User: The target is a tail assembly chaperone from an uncultured Caudovirales phage, possibly just one domain of it: MTDLSNFIPTSDTITVLLKNPTTDEYIKKDDGTEMSITVYATHSKEYKAAMHEQTNKRIAKAQKLKKNMTFSAEDIEAATIEIVAKTTKDWDVQFNKKSLKFSVAEAISLYEKLPFVREQVAEAQEDYTSFLKL
The starting design is a nanobody, numbered sequentially along its chain: QVQLQESGGGLVQPGGSLRLSCAASGSTISNYNVGWYRQVPGKERELVATITSDGDTNFADSARGRFTISRGNAKNTVYLQMNNLKPEDTAVYYCWSARGLFLFLGTWGQGTQVTVSS

Folding the sequences together gives this model.
Amino acid sequence: MTDLSNFIPTSDTITVLLKNPTTDEYIKKDDGTEMSITVYATHSKEYKAAMHEQTNKRIAKAQKLKKNMTFSAEDIEAATIEIVAKTTKDWDVQFNKKSLKFSVAEAISLYEKLPFVREQVAEAQEDYTSFLKL
Amino acid sequence: QVQLQESGGGLVQPGGSLRLSCAASGSTISNYNVGWYRQVPGKERELVATITSDGDTNFADSARGRFTISRGNAKNTVYLQMNNLKPEDTAVYYCWSARGLFLFLGTWGQGTQVTVSS
């Protein structure tokens, strides 16, 4: 018997194992372990807070500029990178053969340089079923 | 959540016209800002035209005077009318929509190919 309580998420984060976009194989560090990124799910308090902050800033800007609403592809990309970076909790990745220390600034840079990483992380954030115990 | 499906692309001669459609499902598109973008392989996606939920329109320099953008309320669809097409208009055309200023929640369609060649 399926109960509605079975659909309540059991976690607010997920650790994403990065895949090579060409081969679909897991990307590994020099020591043979997988590279990973841990992110907050879209239902989490942390994600919702980041969403509201970005939204409020854009509303305020639009009001000041009398709705000079630019929807350039660059603006769309920048907004997407920002939200994913600010909702990244931590990572275990190598760049230029060294462990890359996590910060939001480093996440913005990495997600800008490597869109496939950002895409894998964002897809995982939105997959509600990954946070269920079923 | 809104889903977008583009149509109306194809092969056309220089000077010809095409009308692209962005059909929305899952929500009423009139509440959304909608944009048309195009992408040539190996290049970044570029803005062509936008229409806000309030009806304000904007066009890239390359499209001004040749393209128009409009809404079809009865069909939950946004249209891009492209006139006087040139070979440099050849690209995959994508529809994008987002509510208000929520750019990161925007949705892209799958794209439709436009080819302008003799």
How does it sit?

Advisor: Its CDR3 loop, including Leu101, Phe102, Leu103 and Phe104, lies against the target's helices. Binder Asn33, Thr50 and Trp96 gather around Phe71 in a target loop, while framework Tyr37 hydrogen-bonds to that residue's backbone. All structures and outcomes here are computed predictions, untested by experiment.

User: What happens with the binder's glycine 100 to valine and phenylalanine 104 to leucine?

Advisor: Gly100 grazes target Met69 and Phe71, and Phe104 rests against target Met51, Gln54, Ala79 and Ile83. Computed binding goes down, with no reliable placement on the target. Either swap could be responsible, and the starting design remains the parent sequence.

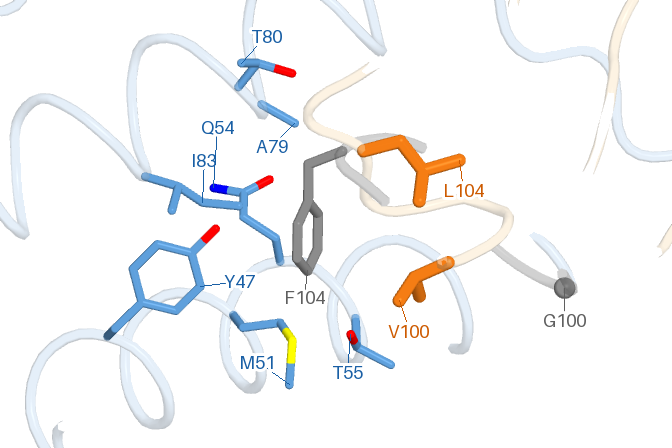
Phenylalanine 104 to leucine and glycine 100 to valine near target Met51, Gln54 and Ile83, with old side chains gray, new ones orange and target residues blue. Only one of the repeated predictions is pictured each time, with dashes for its possible hydrogen bonds; a bond that most other predictions lack is treated as absent in the text.

User: And leucine 101 to tryptophan with leucine 105 to isoleucine?

Advisor: In CDR3, Leu101 touches target Arg58, Ile59 and Met69, while Leu105 brushes target Met51. This design is a poorer predicted binder and has no dependable pose. Tryptophan may be too bulky there.

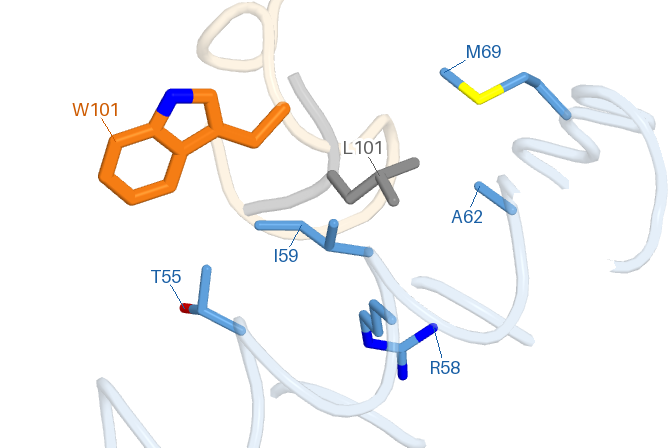
Leucine 101 to tryptophan, overlaid on the parent pose near target Arg58, Ile59 and Met69.

User: What about threonine 50 to aspartate and leucine 103 to asparagine?

Advisor: Thr50 in CDR2 meets target Phe71, and Leu103 lies against target Arg58, Phe71 and Asp75. Computed binding falls, leaving the pose uncertain. Both swaps add polarity beside an aromatic ring, where shedding water could be costly.

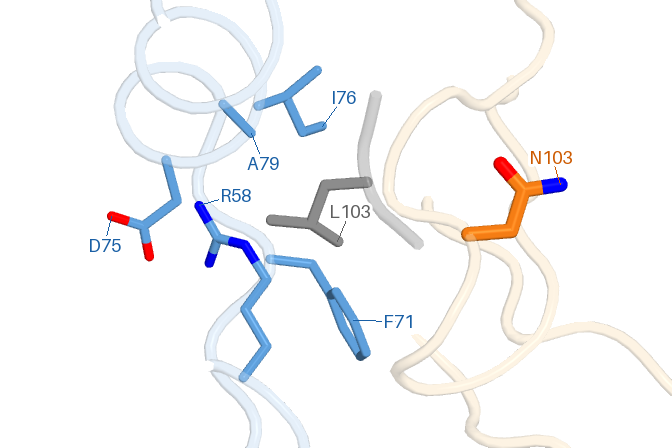
Leucine 103 to asparagine, overlaid on the parent pose near target Arg58, Phe71 and Asp75.

User: How about asparagine 33 to valine and leucine 103 to isoleucine?

Advisor: Asn33 in CDR1 touches target Phe71, as does Leu103. Computed binding goes up, and this becomes the parent sequence. Val33 still meets the ring, Ile103 keeps leucine's contacts and adds target Ile76 and Ala79, and Phe104 reaches target Thr55. Branched hydrophobic side chains probably fit this greasy patch well, though the swaps cannot be credited separately.

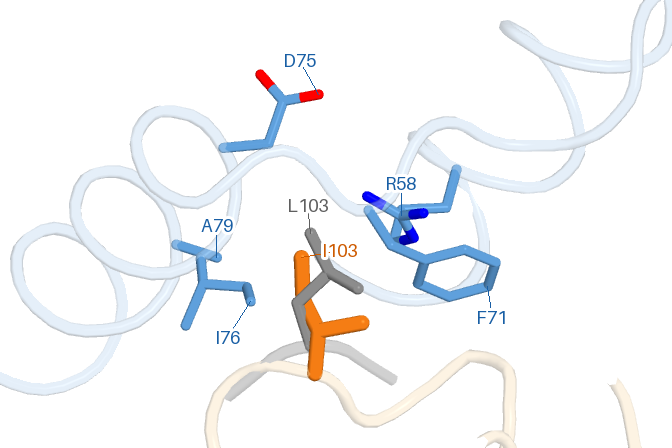
Leucine 103 to isoleucine among target Arg58, Phe71, Ile76 and Ala79.

User: What of leucine 101 to serine with isoleucine 103 to phenylalanine?

Advisor: Leu101 now touches target Thr55, Ile59 and Met69, and Ile103 sits between the helices and target Phe71. The design is a much poorer predicted binder, with no settled pose. Serine offers little packing surface, and phenylalanine may overfill isoleucine's space.

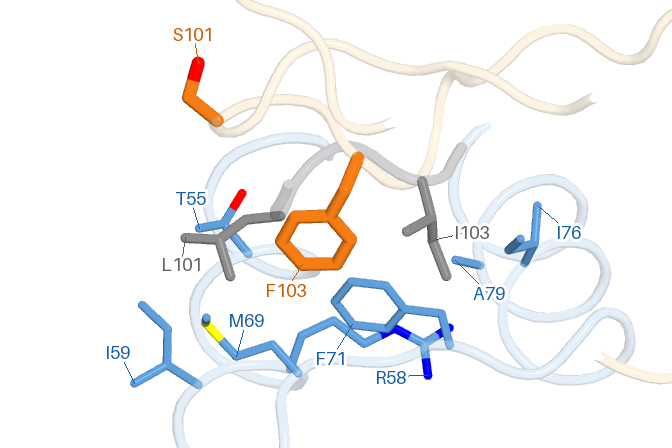
Isoleucine 103 to phenylalanine and leucine 101 to serine near target Ile59, Phe71 and Ile76.

User: And tryptophan 96 to phenylalanine with isoleucine 103 to glutamine?

Advisor: Trp96, at the base of CDR3, shares target Phe71 and Ile76 with Ile103. Computed binding drops sharply, and no clear placement emerges. A smaller ring and a polar amide may together weaken this hydrophobic cluster.

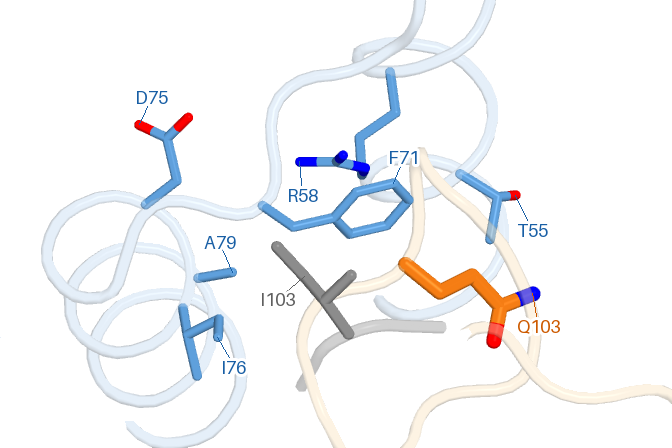
Isoleucine 103 to glutamine, overlaid on the parent pose near target Phe71, Ile76 and Ala79.

User: Suppose it is tryptophan 96 to tyrosine, again with isoleucine 103 to glutamine?

Advisor: The same contacts with target Phe71 and Ile76 are involved. Computed binding again goes far down, without a trustworthy pose. The shared glutamine is a suspect, but both designs also lose tryptophan.

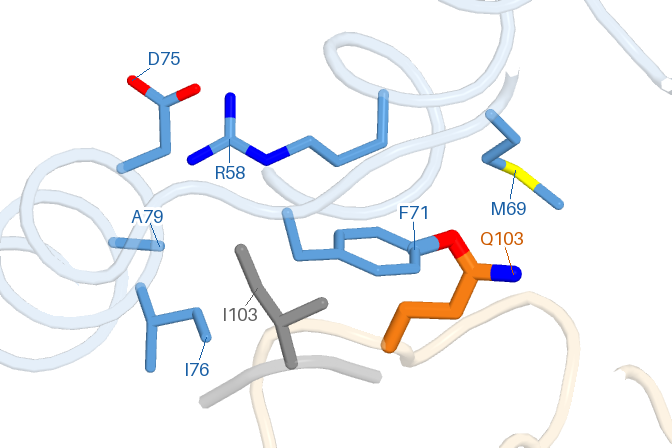
Isoleucine 103 to glutamine beside target Arg58, Phe71 and Ile76.

User: What about valine 33 to tyrosine and tryptophan 96 to leucine?

Advisor: Both parent residues touch target Phe71, and Trp96 also covers target Ile76. This is a far poorer predicted binder whose position is unresolved. Tyrosine might crowd the ring while leucine leaves a gap.

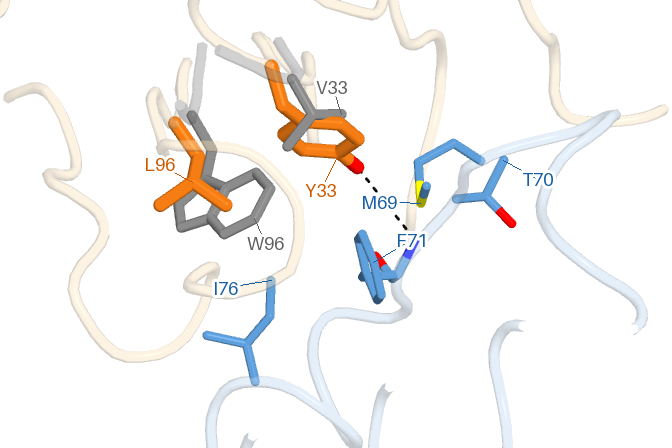
Valine 33 to tyrosine and tryptophan 96 to leucine around target Phe71 and Ile76.

User: How do threonine 50 to lysine and phenylalanine 104 to threonine fare?

Advisor: Thr50 borders target Phe71, while Phe104 spans target Met51, Gln54, Thr55, Ala79 and Ile83. Computed binding falls steeply, with no convincing pose. A long, charged lysine may suit the ring poorly, although the other swap could matter too.

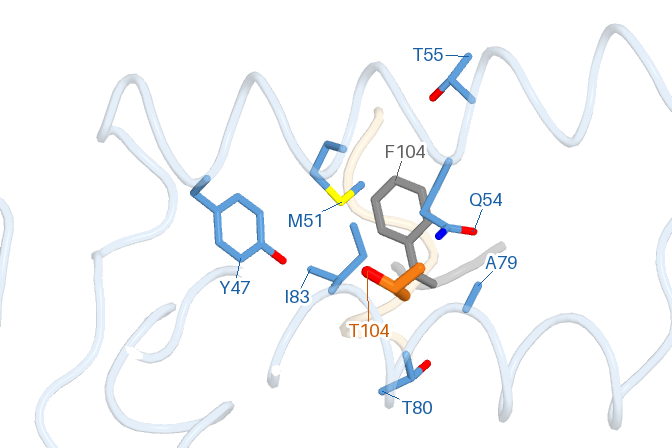
Phenylalanine 104 to threonine near target Met51, Gln54 and Ile83.

User: And valine 33 to isoleucine with leucine 105 to alanine?

Advisor: Val33 leans on target Phe71, and Leu105 just skims target Tyr47. Computed binding goes down. Ile33 keeps the ring contact, but Ala105 has no lasting partner, Ile103 loses target Ile76, and Phe104 loses target Thr55. Small changes nearby seem to loosen the loop's fit.

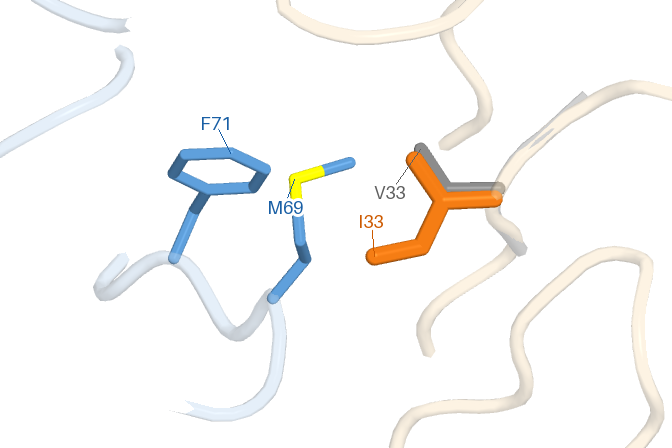
Valine 33 to isoleucine beside target Met69 and Phe71.

User: What about the binder's asparagine 58 to glutamate and leucine 101 to phenylalanine?

Advisor: Asn58 in CDR2 makes no consistent contact, while Leu101 meets target Thr55, Ile59 and Met69. The result is a much poorer predicted binder. Glu58 also finds no partner, Phe101 keeps Ile59 and Met69, and both Phe101 and Phe104 miss target Thr55. These modest changes do not explain so large a drop.

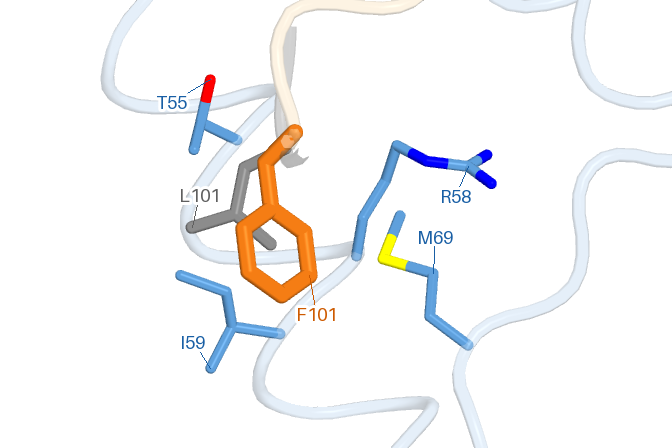
Leucine 101 to phenylalanine near target Thr55, Ile59 and Met69.

User: How about glycine 100 to proline with leucine 101 to isoleucine?

Advisor: Gly100 lightly touches target Met69 and Phe71, next to Leu101 on target Thr55, Ile59 and Met69. Computed binding goes down heavily, and the pose is unreliable. Proline and isoleucine both restrict the backbone, perhaps incompatibly here.

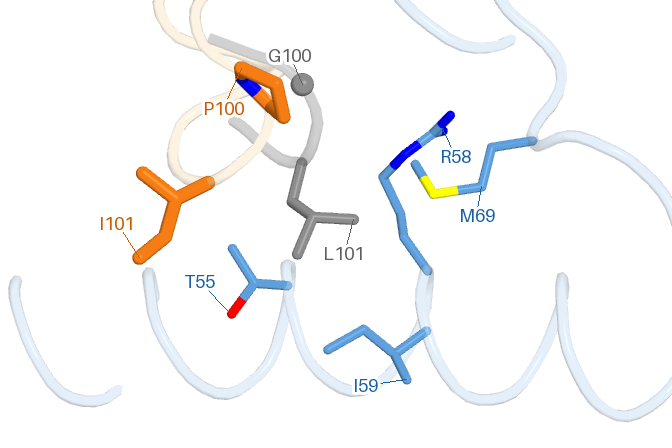
Leucine 101 to isoleucine and glycine 100 to proline, overlaid on the parent pose near target Thr55, Ile59 and Met69.

User: And glycine 100 to proline with leucine 101 to glutamate?

Advisor: Again, Gly100 skims the target loop and Leu101 touches target Thr55, Ile59 and Met69. This design is a better predicted binder and becomes the parent sequence. Pro100 rests on target Phe71 and makes a backbone hydrogen bond to target Arg58. Glu101 touches target Thr55 and bonds to it through the backbone, while Phe104 loses that residue.

Only position 101 differs from the previous design, so glutamate beats isoleucine beside proline. Its lack of branching near the backbone may let the loop settle.

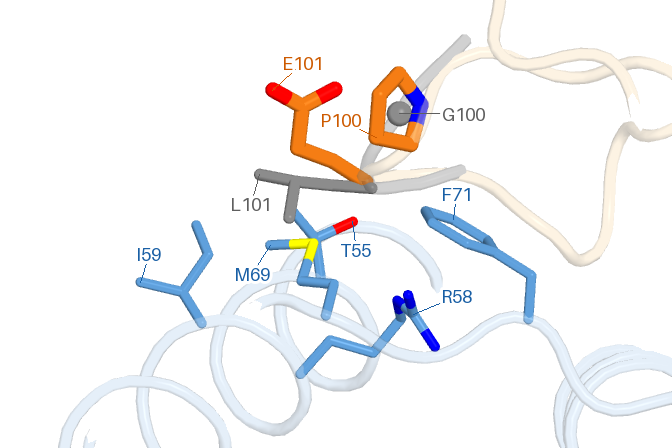
Leucine 101 to glutamate and glycine 100 to proline near target Thr55, Arg58 and Phe71.

User: What of proline 100 to leucine and phenylalanine 102 to serine?

Advisor: Pro100 engages target Arg58 and Phe71, and Phe102 lies on target Thr55. Computed binding plunges, with no firm placement. The loop plausibly loses both rigidity and hydrophobic cover.

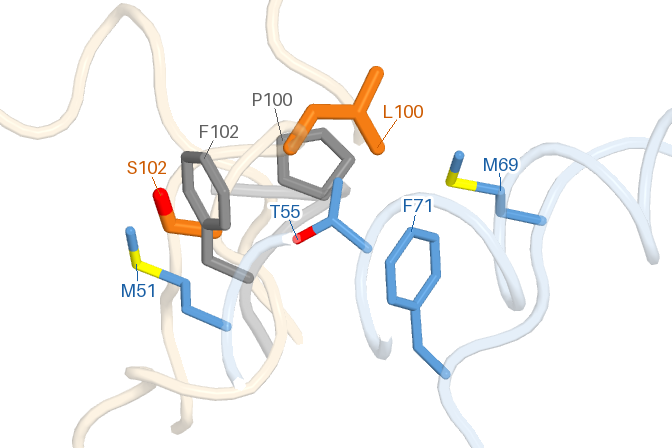
Proline 100 to leucine and phenylalanine 102 to serine, overlaid on the parent pose near target Thr55 and Phe71.

User: And tryptophan 96 to leucine with phenylalanine 104 to isoleucine?

Advisor: Trp96 covers target Phe71 and Ile76, and Phe104 covers target Met51, Gln54, Ala79 and Ile83. It is a far poorer predicted binder, lacking a clear pose. Every design replacing Trp96 has fallen, suggesting its broad ring matters, though each carries a second swap.

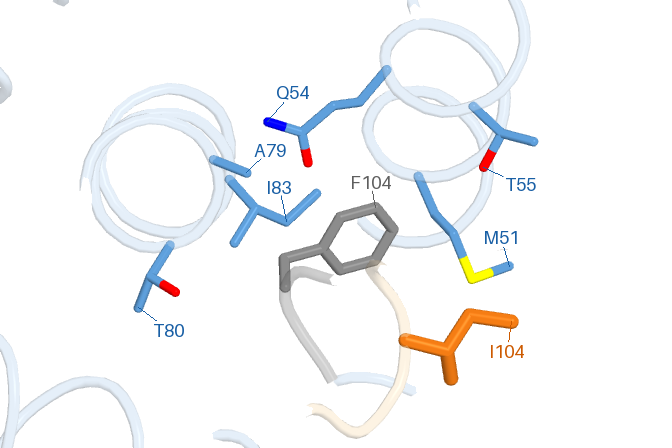
Phenylalanine 104 to isoleucine, overlaid on the parent pose near target Met51, Ala79 and Ile83.

User: What about phenylalanine 104 to leucine and leucine 105 to phenylalanine?

Advisor: Phe104 sits in the patch around target Met51 and Ile83, and Leu105 grazes target Tyr47. Computed binding goes down a long way, and the pose is undetermined. Moving the ring along one position may fit these helices badly.

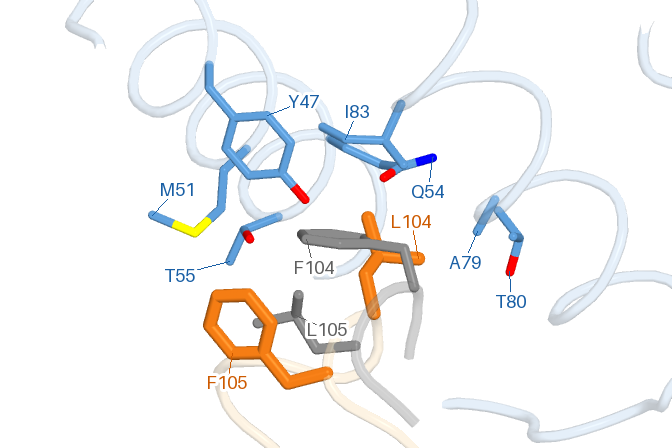
Phenylalanine 104 to leucine and leucine 105 to phenylalanine near target Tyr47, Met51 and Ile83.

User: How about phenylalanine 102 to leucine with phenylalanine 104 to glycine?

Advisor: Phe102 touches target Thr55, and Phe104 touches target Met51, Gln54, Ala79 and Ile83. Computed binding rises, making this the parent sequence. Gly104 forms backbone hydrogen bonds to target Gln54 and Thr80, and Ile103's backbone also bonds to Gln54. Leu102 meets target Met51 and Gln54, Leu105 settles on target Tyr47, Met51 and Ile83, and Glu101 loses its bond to target Thr55.

Glycine probably lets the backbone approach more closely than leucine, isoleucine or threonine would, while its neighbors take over the packing. Neither swap appears alone, however.

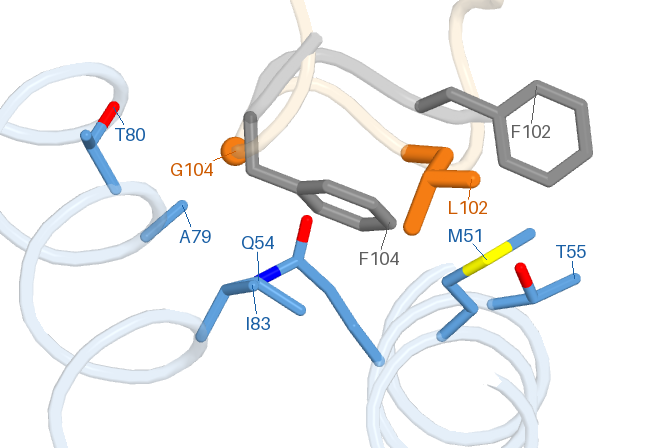
Phenylalanine 104 to glycine and phenylalanine 102 to leucine near target Met51, Gln54 and Thr80.

User: And leucine 102 to phenylalanine with leucine 105 to glutamate?

Advisor: Leu102 lies on target Met51 and Gln54, and Leu105 on target Tyr47, Met51 and Ile83. Computed binding drops greatly. Phe102 shifts to target Met51, His52 and Thr55, and Glu105 loses target Ile83. Glu101 regains its bond to target Thr55 but leaves target Ile59, Pro100 loses its bond to target Arg58, and Thr50 leaves target Phe71. Charge on a hydrophobic patch, or the larger ring, may displace the loop.

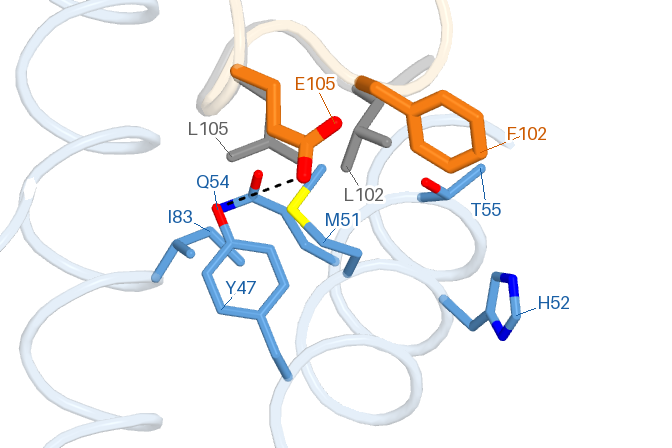
Leucine 102 to phenylalanine and leucine 105 to glutamate near target Tyr47, Met51 and Ile83.

User: Which design comes out best overall?

Advisor: The one carrying Val33, Pro100, Glu101, Leu102, Ile103 and Gly104 is a far better predicted binder than the start, with a confidently modelled interface: QVQLQESGGGLVQPGGSLRLSCAASGSTISNYVVGWYRQVPGKERELVATITSDGDTNFADSARGRFTISRGNAKNTVYLQMNNLKPEDTAVYYCWSARPELIGLGTWGQGTQVTVSS

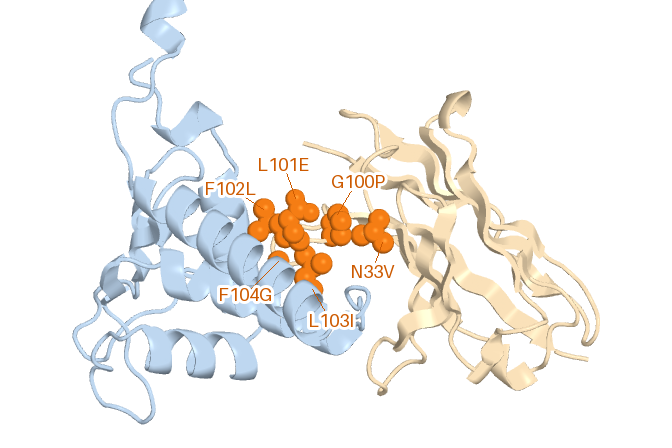
The whole final complex, with the target pale blue, the binder pale orange and side chains that differ from the start as orange spheres.

User: What does this target want from a binder?

Advisor: The predictions favor a snug, largely hydrophobic enclosure for target Phe71, built from binder Val33, Thr50, Trp96, Pro100 and Ile103. Binder Tyr37 bonds to Phe71's backbone and joins Trp96, Ile103 and Trp108 on target Ile76.

Along the helices, they favor a close-fitting CDR3 backbone: proline at 100 bonding to target Arg58, glutamate at 101 against target Thr55 and Ile59, and glycine at 104 bonding to target Gln54 and Thr80. Leucines at 102 and 105 cover the patch around target Met51.

They disfavor charge at 50 or 105, polar or aromatic residues at 103, large rings at 33 or 101, smaller replacements for Trp96, and medium-sized side chains at 104. Because every swap comes paired with another, these preferences are firmer for combinations than for single positions.